The target is a DUF952 domain-containing protein from Bacillales.

Target sequence: MQDSIIYCMVPKTYWEKWMDKDHYLPRDYEQEGFIHATKGDELLEKVANRVYAQFDEELYVLVVDETKTTSEVKYEAAKDGLLYPHIYGPLNQEAIVDIKQMNRIDGQWRLGTSIR

Starting binder: MAKELLRYIVKNILKLTPEEFDKLIEELLDLAGIKDPEEKEKAREFFRDLHKQLKEDYKSDMDESEVRMMFTDVVYSKLGLN

Structure prediction before any mutation:
Amino acid sequence: MQDSIIYCMVPKTYWEKWMDKDHYLPRDYEQEGFIHATKGDELLEKVANRVYAQFDEELYVLVVDETKTTSEVKYEAAKDGLLYPHIYGPLNQEAIVDIKQMNRIDGQWRLGTSIR
Amino acid sequence: MAKELLRYIVKNILKLTPEEFDKLIEELLDLAGIKDPEEKEKAREFFRDLHKQLKEDYKSDMDESEVRMMFTDVVYSKLGLN
């Protein structure tokens, strides 16, 4: 069962700096202290259109199995009243079980297919 | 380096007035080496609109951490700071 899947969005050009390393840290990690993640395809698309509305380059999605993460995953309430997983530490590569592309369709981000 | 100025802008983004933000963006564009007047004006307008939008999104349902993530990734992309 795939109930353990969470998503981390990342610009393609930034992911290219990390793809060959044994872990991943987002650009904002030093400031935030955790990695943003989202659970569920529908919520992911909503967040993408909220956060990356003005982002006009390629956007990837790290498909993460939270049962394989070495760093703690905490579900914390956001301002919208929903719980979001936050990864408190580096994201180990073994936990990244797939990478998908976000697609821009009629000005809206939609979850696409695997890039592997 | 533009990285320290960007970090300051990101940290204070919700507190900056439009006038303060525009001034800091002008400095950031200069540090990023954007000298062409047409390109610079397009960037000014883009960031002015972005700052206005993120303040509205913060009032609705966007967390401050989401605002910082969004602005950071967009600025790096737009200005080629990678």

All structures and outcomes here are computed, with the effect of each substitution inferred from a predicted interface rather than measured.

Once Phe46→Asn, Gln53→Val, Arg68→Asn and Met70→Val are in the binder, predicted affinity is far lower. In the parent sequence, Arg68 lies against the target's Gln31 and forms a salt bridge with its Glu32, while Met70 rests on its Val51. A short, neutral asparagine cannot supply that bridge, but the design has no reliable pose, so the cause stays open.

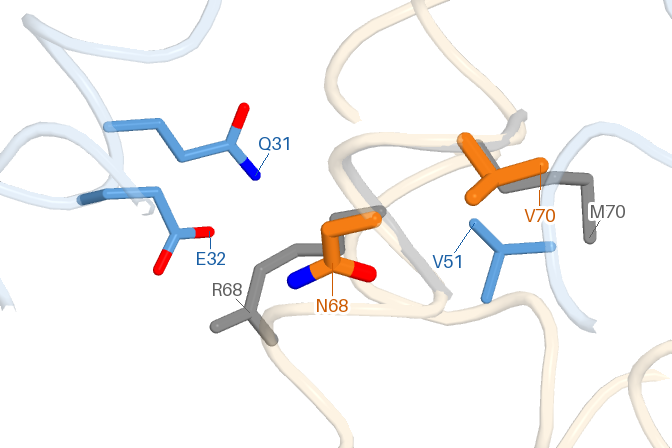
Arg68→Asn and Met70→Val near target Gln31, Glu32 and Val51, with old side chains gray, new ones orange and target residues blue. In every panel, a dashed line is a polar contact in that particular model; some don't hold up in repeat predictions, and the text doesn't count them.

The pair Asp61→Leu and Ser77→Arg leaves modelled affinity about as it is. Position 61 gives up a salt bridge with target Arg50 and leans on target Asp80. Position 77 keeps touching the target's Phe55 and Glu57, trading a hydrogen bond to Glu57 for a salt bridge with neighboring Asp56. Gains and losses may cancel.

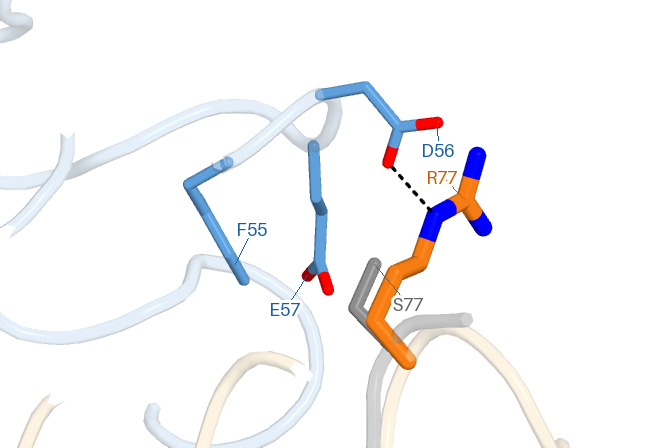
Ser77→Arg with target Phe55, Asp56 and Glu57.

The predicted affinity of the design with Phe46→Ser and Asp63→Trp sinks far below the parent's. Phe46 only grazes the target, but Asp63, in the loop before helix 4, hydrogen-bonds to the backbone of target Lys79. Tryptophan loses that bond and settles against target Ala77, Ala78 and His86. Binder Arg68 and Met69 also lose contacts, suggesting that the bulky ring disturbs the fit.

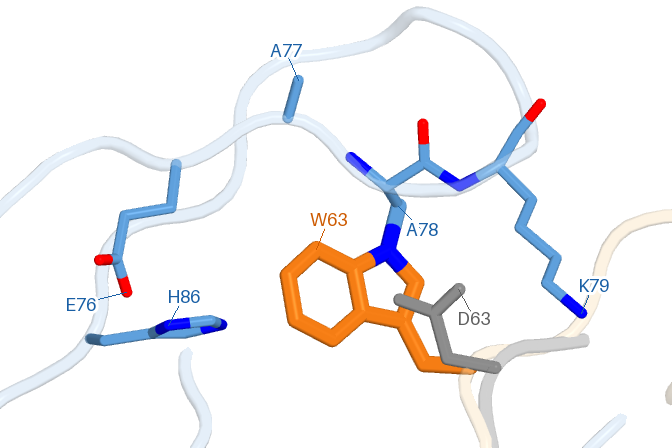
Asp63→Trp among target Glu76, Ala77, Ala78, Lys79 and His86.

With Arg68→Ile, Met69→Lys, Met70→Lys and Asn82→Gln in place, the binder is predicted to underperform the parent sequence badly, and no dependable pose emerges. Both methionines normally cover target Val51, with Met69 also reaching target Asp28 and His36. Putting two charges on that hydrophobic spot while removing the Arg68 salt bridge is plausibly costly.

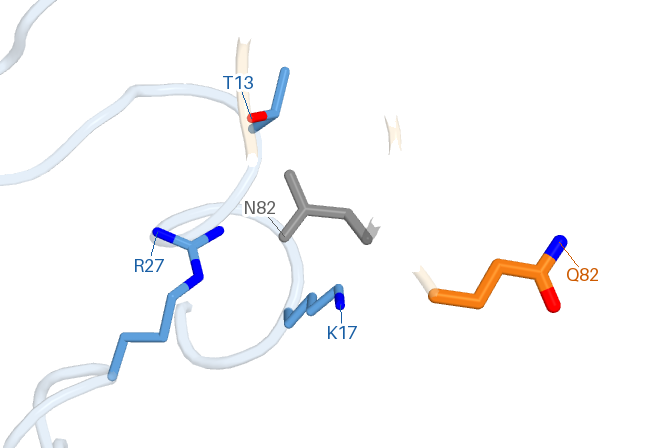
Asn82→Gln, laid onto the parent's pose, near target Thr13, Lys17 and Arg27.

After Phe46→Tyr, Asp61→His, Met62→Lys and Ser65→Asp, expected affinity is much lower. Asp65 gains a hydrogen bond to target His36, but His61 loses the bridge to target Arg50. Lys62 bonds to that arginine's backbone and abandons the methionine's contact with target Val51. Replacing hydrophobic cover with a positive charge beside an arginine may be part of the problem.

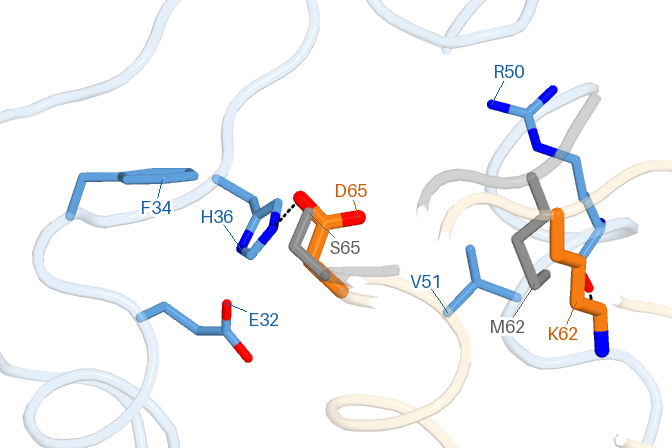
Ser65→Asp and Met62→Lys with target Glu32, Phe34, His36, Arg50 and Val51.

Combining Tyr58→Asp, Ser65→Arg, Arg68→His and Thr72→Asp sharply weakens predicted affinity. Asp58 keeps the backbone hydrogen bond to target Lys79, and Arg65 takes over the bridge to target Glu32 as His68 disengages. However, Asp72 sits close to target Asp28, where like charges probably repel, and binder Asp63 loses its hold on target Lys79.

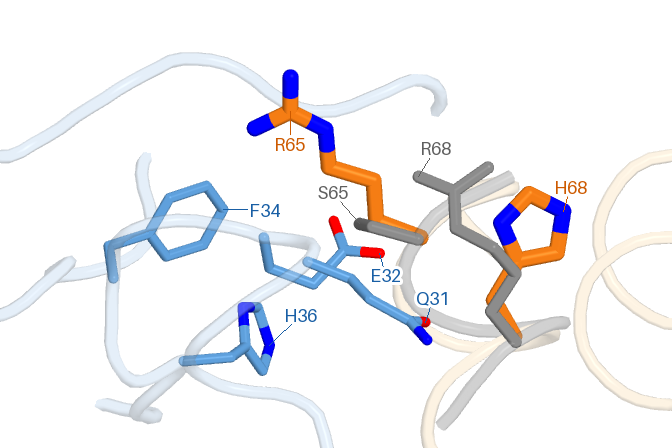
Ser65→Arg and Arg68→His with target Gln31, Glu32, Phe34 and His36.

The design carrying Arg68→Tyr and Met69→Tyr probably falls below the parent sequence in computed affinity. Tyr69 retains the methionine's contacts and adds target Tyr52. Tyr68 still touches target Gln31 but cannot form a salt bridge with Glu32 beside it. The extra aromatic contact apparently fails to make up for the lost charge pair.

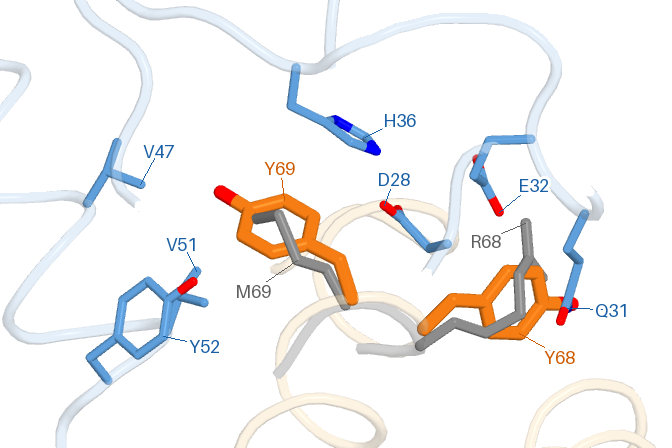
Met69→Tyr and Arg68→Tyr with target Asp28, Gln31, Glu32, His36, Val47, Val51 and Tyr52.

Given Lys11→Phe, Asp57→Met, Arg68→Gln and Ser77→Asn, the binder appears in the model to bind far more weakly. Phe11 finds the target's Arg27, Asp28 and Gln31, Met57 finds its Gln54, and Asn77 preserves the serine's contacts. Yet Gln68 loses the bridge to target Glu32 and the pose shifts, with binder Glu66 leaving target Arg50 and Val51. The new contacts seem to come at the expense of established ones.

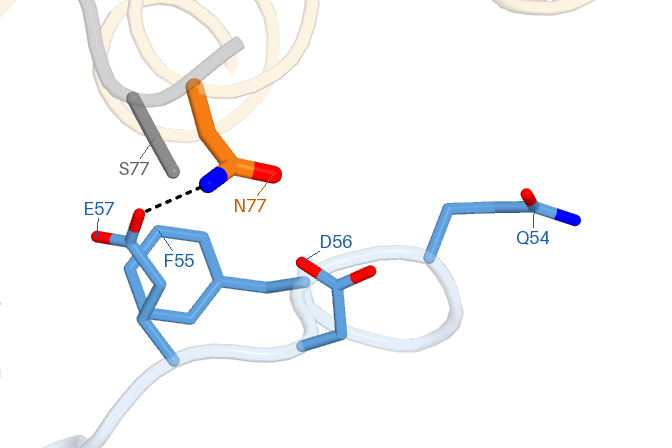
Ser77→Asn with target Gln54, Phe55, Asp56 and Glu57.

Once Tyr58→Ser, Asp61→Asn, Met70→Ala and Asn82→Gln are introduced, predicted affinity is essentially unchanged. Binder positions 58 and 63 lose their hydrogen bonds to target Lys79, and position 61 its bridge to target Arg50. Possibly in compensation, binder Glu64 pairs with Lys79. Ala70 still reaches target Val51 and adds Tyr52, so a long side chain seems unnecessary there.

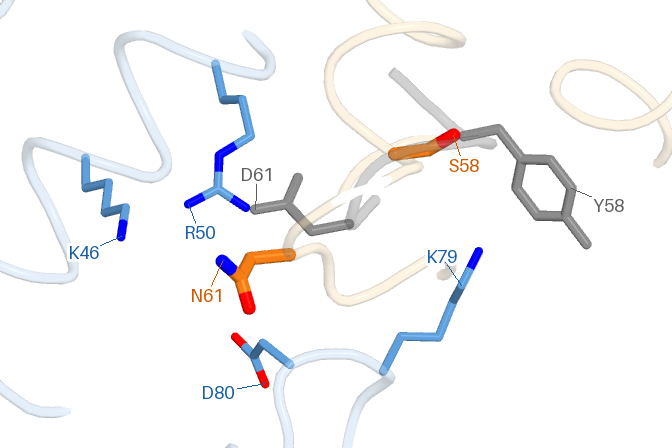
Asp61→Asn and Tyr58→Ser with target Lys46, Arg50, Lys79 and Asp80.

Together, Tyr58→Lys, Asp61→Glu, Thr72→Gln and Asp73→Glu improve predicted affinity, and this design becomes the parent sequence. Glu73 keeps the aspartate's salt bridge with target Arg27 and its contacts with target Pro11 and Tyr52. It loses a hydrogen bond to Tyr52, but the longer chain now lies along the target's Arg27 and Phe55. Gln72 stays on Arg27, while positions 58 and 61 largely let go of the target. Glu73 is thus the likeliest contributor, though it is not tested alone.

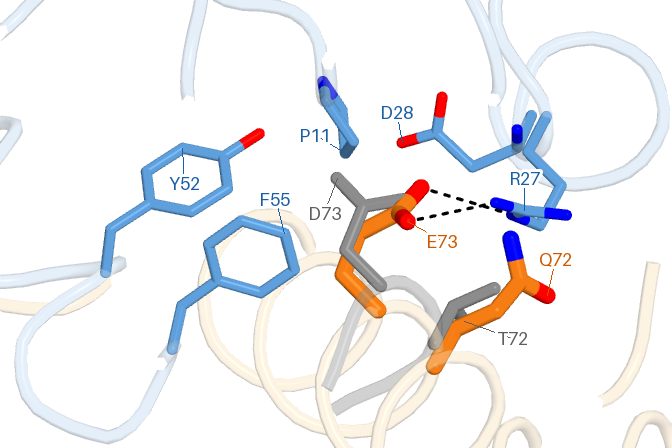
Asp73→Glu and Thr72→Gln with target Pro11, Arg27, Asp28, Tyr52 and Phe55.

The design with Gln53→Ala, Met70→Ala, Glu73→Asp and Val74→Trp has a predicted affinity far below the new parent's, and no trustworthy pose. Ala70 and Asp73 have each appeared in well-defined complexes, and Gln53 only skims the target. Suspicion therefore falls on Trp74, which may be too large for the valine's place against target Gln54.

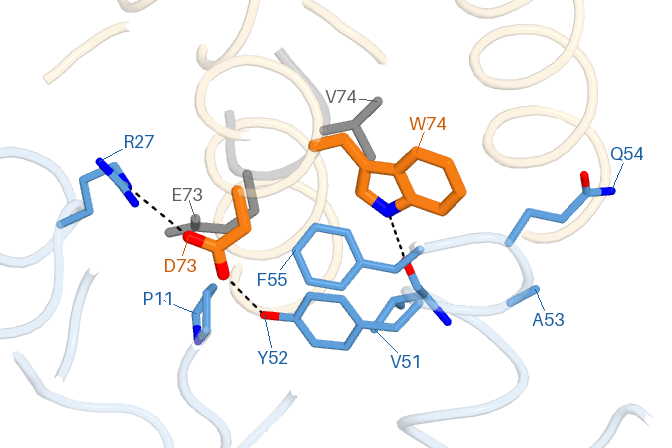
Glu73→Asp and Val74→Trp with target Pro11, Arg27, Val51, Tyr52, Ala53, Gln54 and Phe55.

With Arg7→His, Lys11→Ile, Met69→Ala and Glu73→His, the binder is expected to fall well short of the parent sequence. There is no credible pose to inspect, but the two helix 1 positions have little contact to lose. More likely it matters that alanine shortens the side chain resting on target His36, and histidine removes the charge paired with target Arg27.

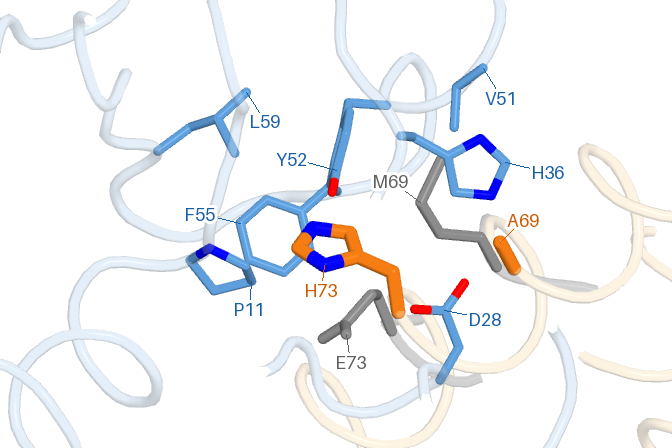
Glu73→His and Met69→Ala, laid onto the parent's pose, with target Pro11, Asp28, His36, Val51, Tyr52, Phe55 and Leu59.

After Leu50→Tyr, Glu66→Trp, Tyr76→Trp and Ser77→Lys, modelled affinity is far lower. Trp66 spreads over target His36, Thr38, Val47, Val51 and Tyr84, but sacrifices the salt bridge with target Arg50. Trp76 stays on target Arg27, and Lys77 pairs with target Asp56 and Glu57. Binder Asp63 and Gln72 lose contacts, so the added bulk may be unseating the helix.

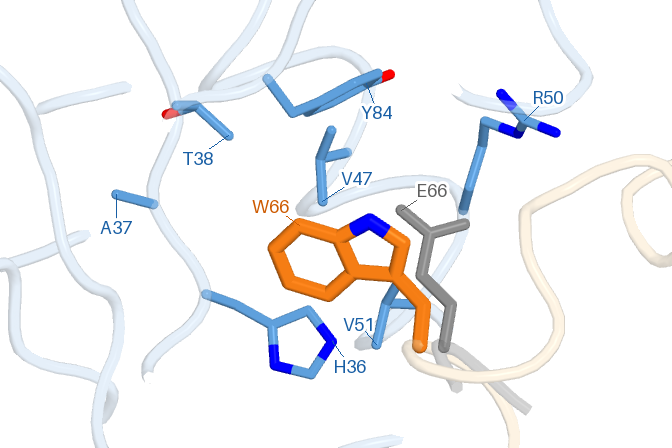
Glu66→Trp among target His36, Ala37, Thr38, Val47, Arg50, Val51 and Tyr84.

The pair Lys58→Arg and Glu73→Tyr greatly weakens predicted affinity and leaves the pose uncertain. The first is a conservative substitution at a position with no stable contact. The second is the likelier cause, since it replaces the acid paired with target Arg27 with a large neutral ring.

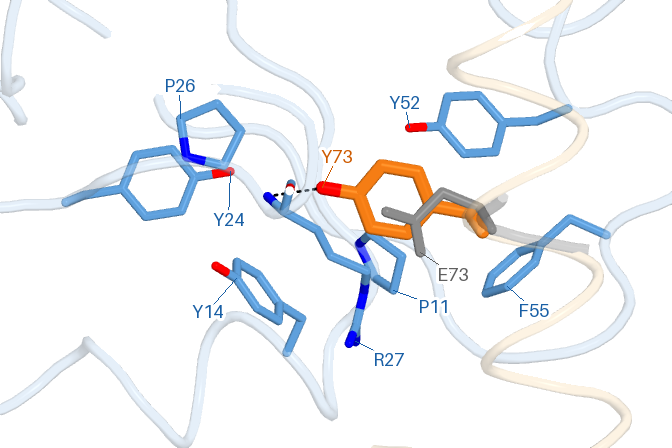
Glu73→Tyr with target Pro11, Tyr14, Tyr24, Pro26, Arg27, Tyr52 and Phe55.

The predicted affinity of the design with Lys58→Tyr and Met70→Ala rises above the parent's, and both substitutions are carried forward. Tyr58 restores the backbone hydrogen bond to target Lys79, and Ala70 maintains contact with target Val51. Binder Leu50, Glu61 and Met69 now rest on the target's Gln54, Arg50 and Val51, respectively. The smaller residue may let the helix sit closer, although the two effects cannot be separated.

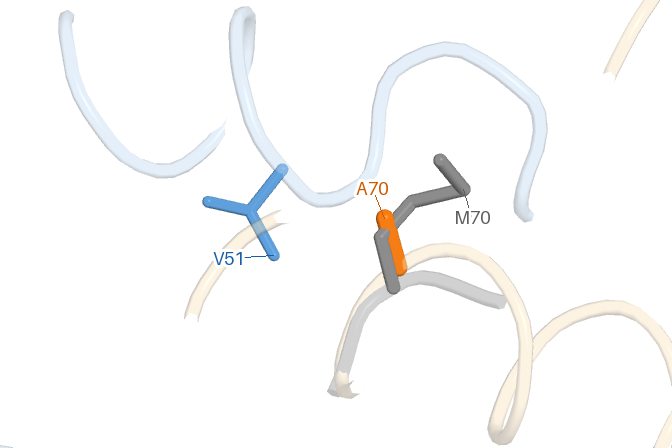
Met70→Ala beside target Val51.

With Leu29→Ile, Leu50→Phe, Glu61→Ile and Asn82→Gln in place, the binder is predicted to outbind the parent sequence, and replaces it. Ile29 stays clear of the target. Phe50 keeps the contact with target Gln54, now joined by binder Phe46. Ile61 exchanges a salt bridge for a fit against target Arg50 and Asp80, while Gln82 makes a backbone hydrogen bond to target Lys17. Binder Ser77 also gains a bond to target Asp56. Several small gains may be adding up.

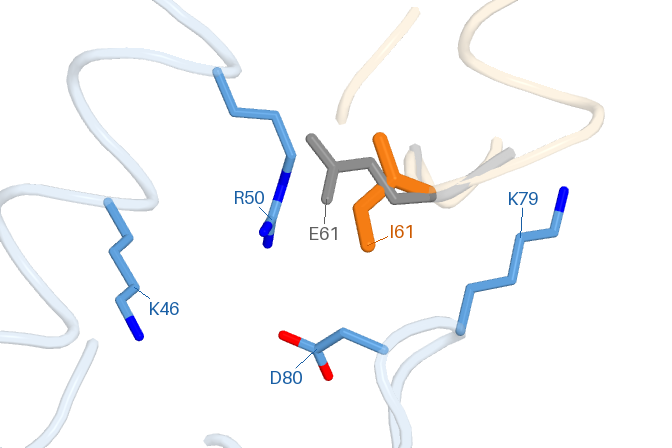
Glu61→Ile with target Lys46, Arg50, Lys79 and Asp80.

This last design is the best overall, with a confidently modelled interface and a predicted affinity far above the starting binder's.

Final binder: MAKELLRYIVKNILKLTPEEFDKLIEELIDLAGIKDPEEKEKAREFFRDFHKQLKEDYKSIMDESEVRMAFQEVVYSKLGLQ

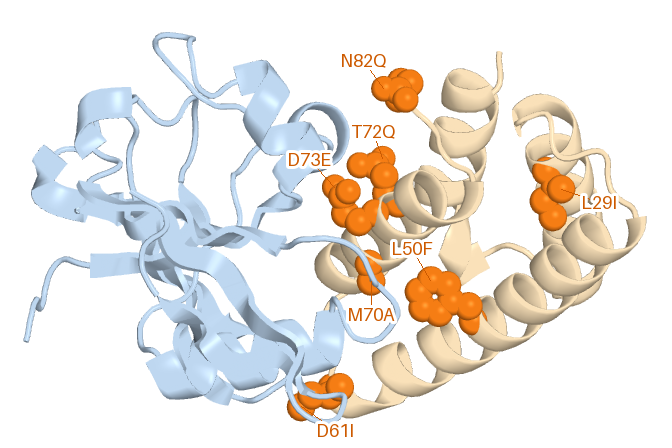
The whole final complex, with the target pale blue, the binder pale orange and side chains that differ from the start as orange spheres.

The predictions favor a binder whose helix 4 carries three salt bridges: Glu66 to target Arg50, Arg68 to target Glu32, and Glu73 to target Arg27. Among these they favor hydrophobic cover for target Val51, from methionines at 62 and 69 and a small alanine at 70. On one flank, binder Tyr58 and Asp63 hydrogen-bond to target Lys79, and position 61 needs no charge. On the other, binder Phe46, Phe50 and Val74 meet target Gln54, Gln72 and Tyr76 rest on target Arg27, and polar Ser77 serves target Asp56 and Glu57.

The predictions disfavor removing any of the three bridges, lysines over target Val51, an acid at 72 near target Asp28, and tryptophan at 63, 66 or 74. Since every design combines several substitutions, these preferences remain inferences from the overall pattern.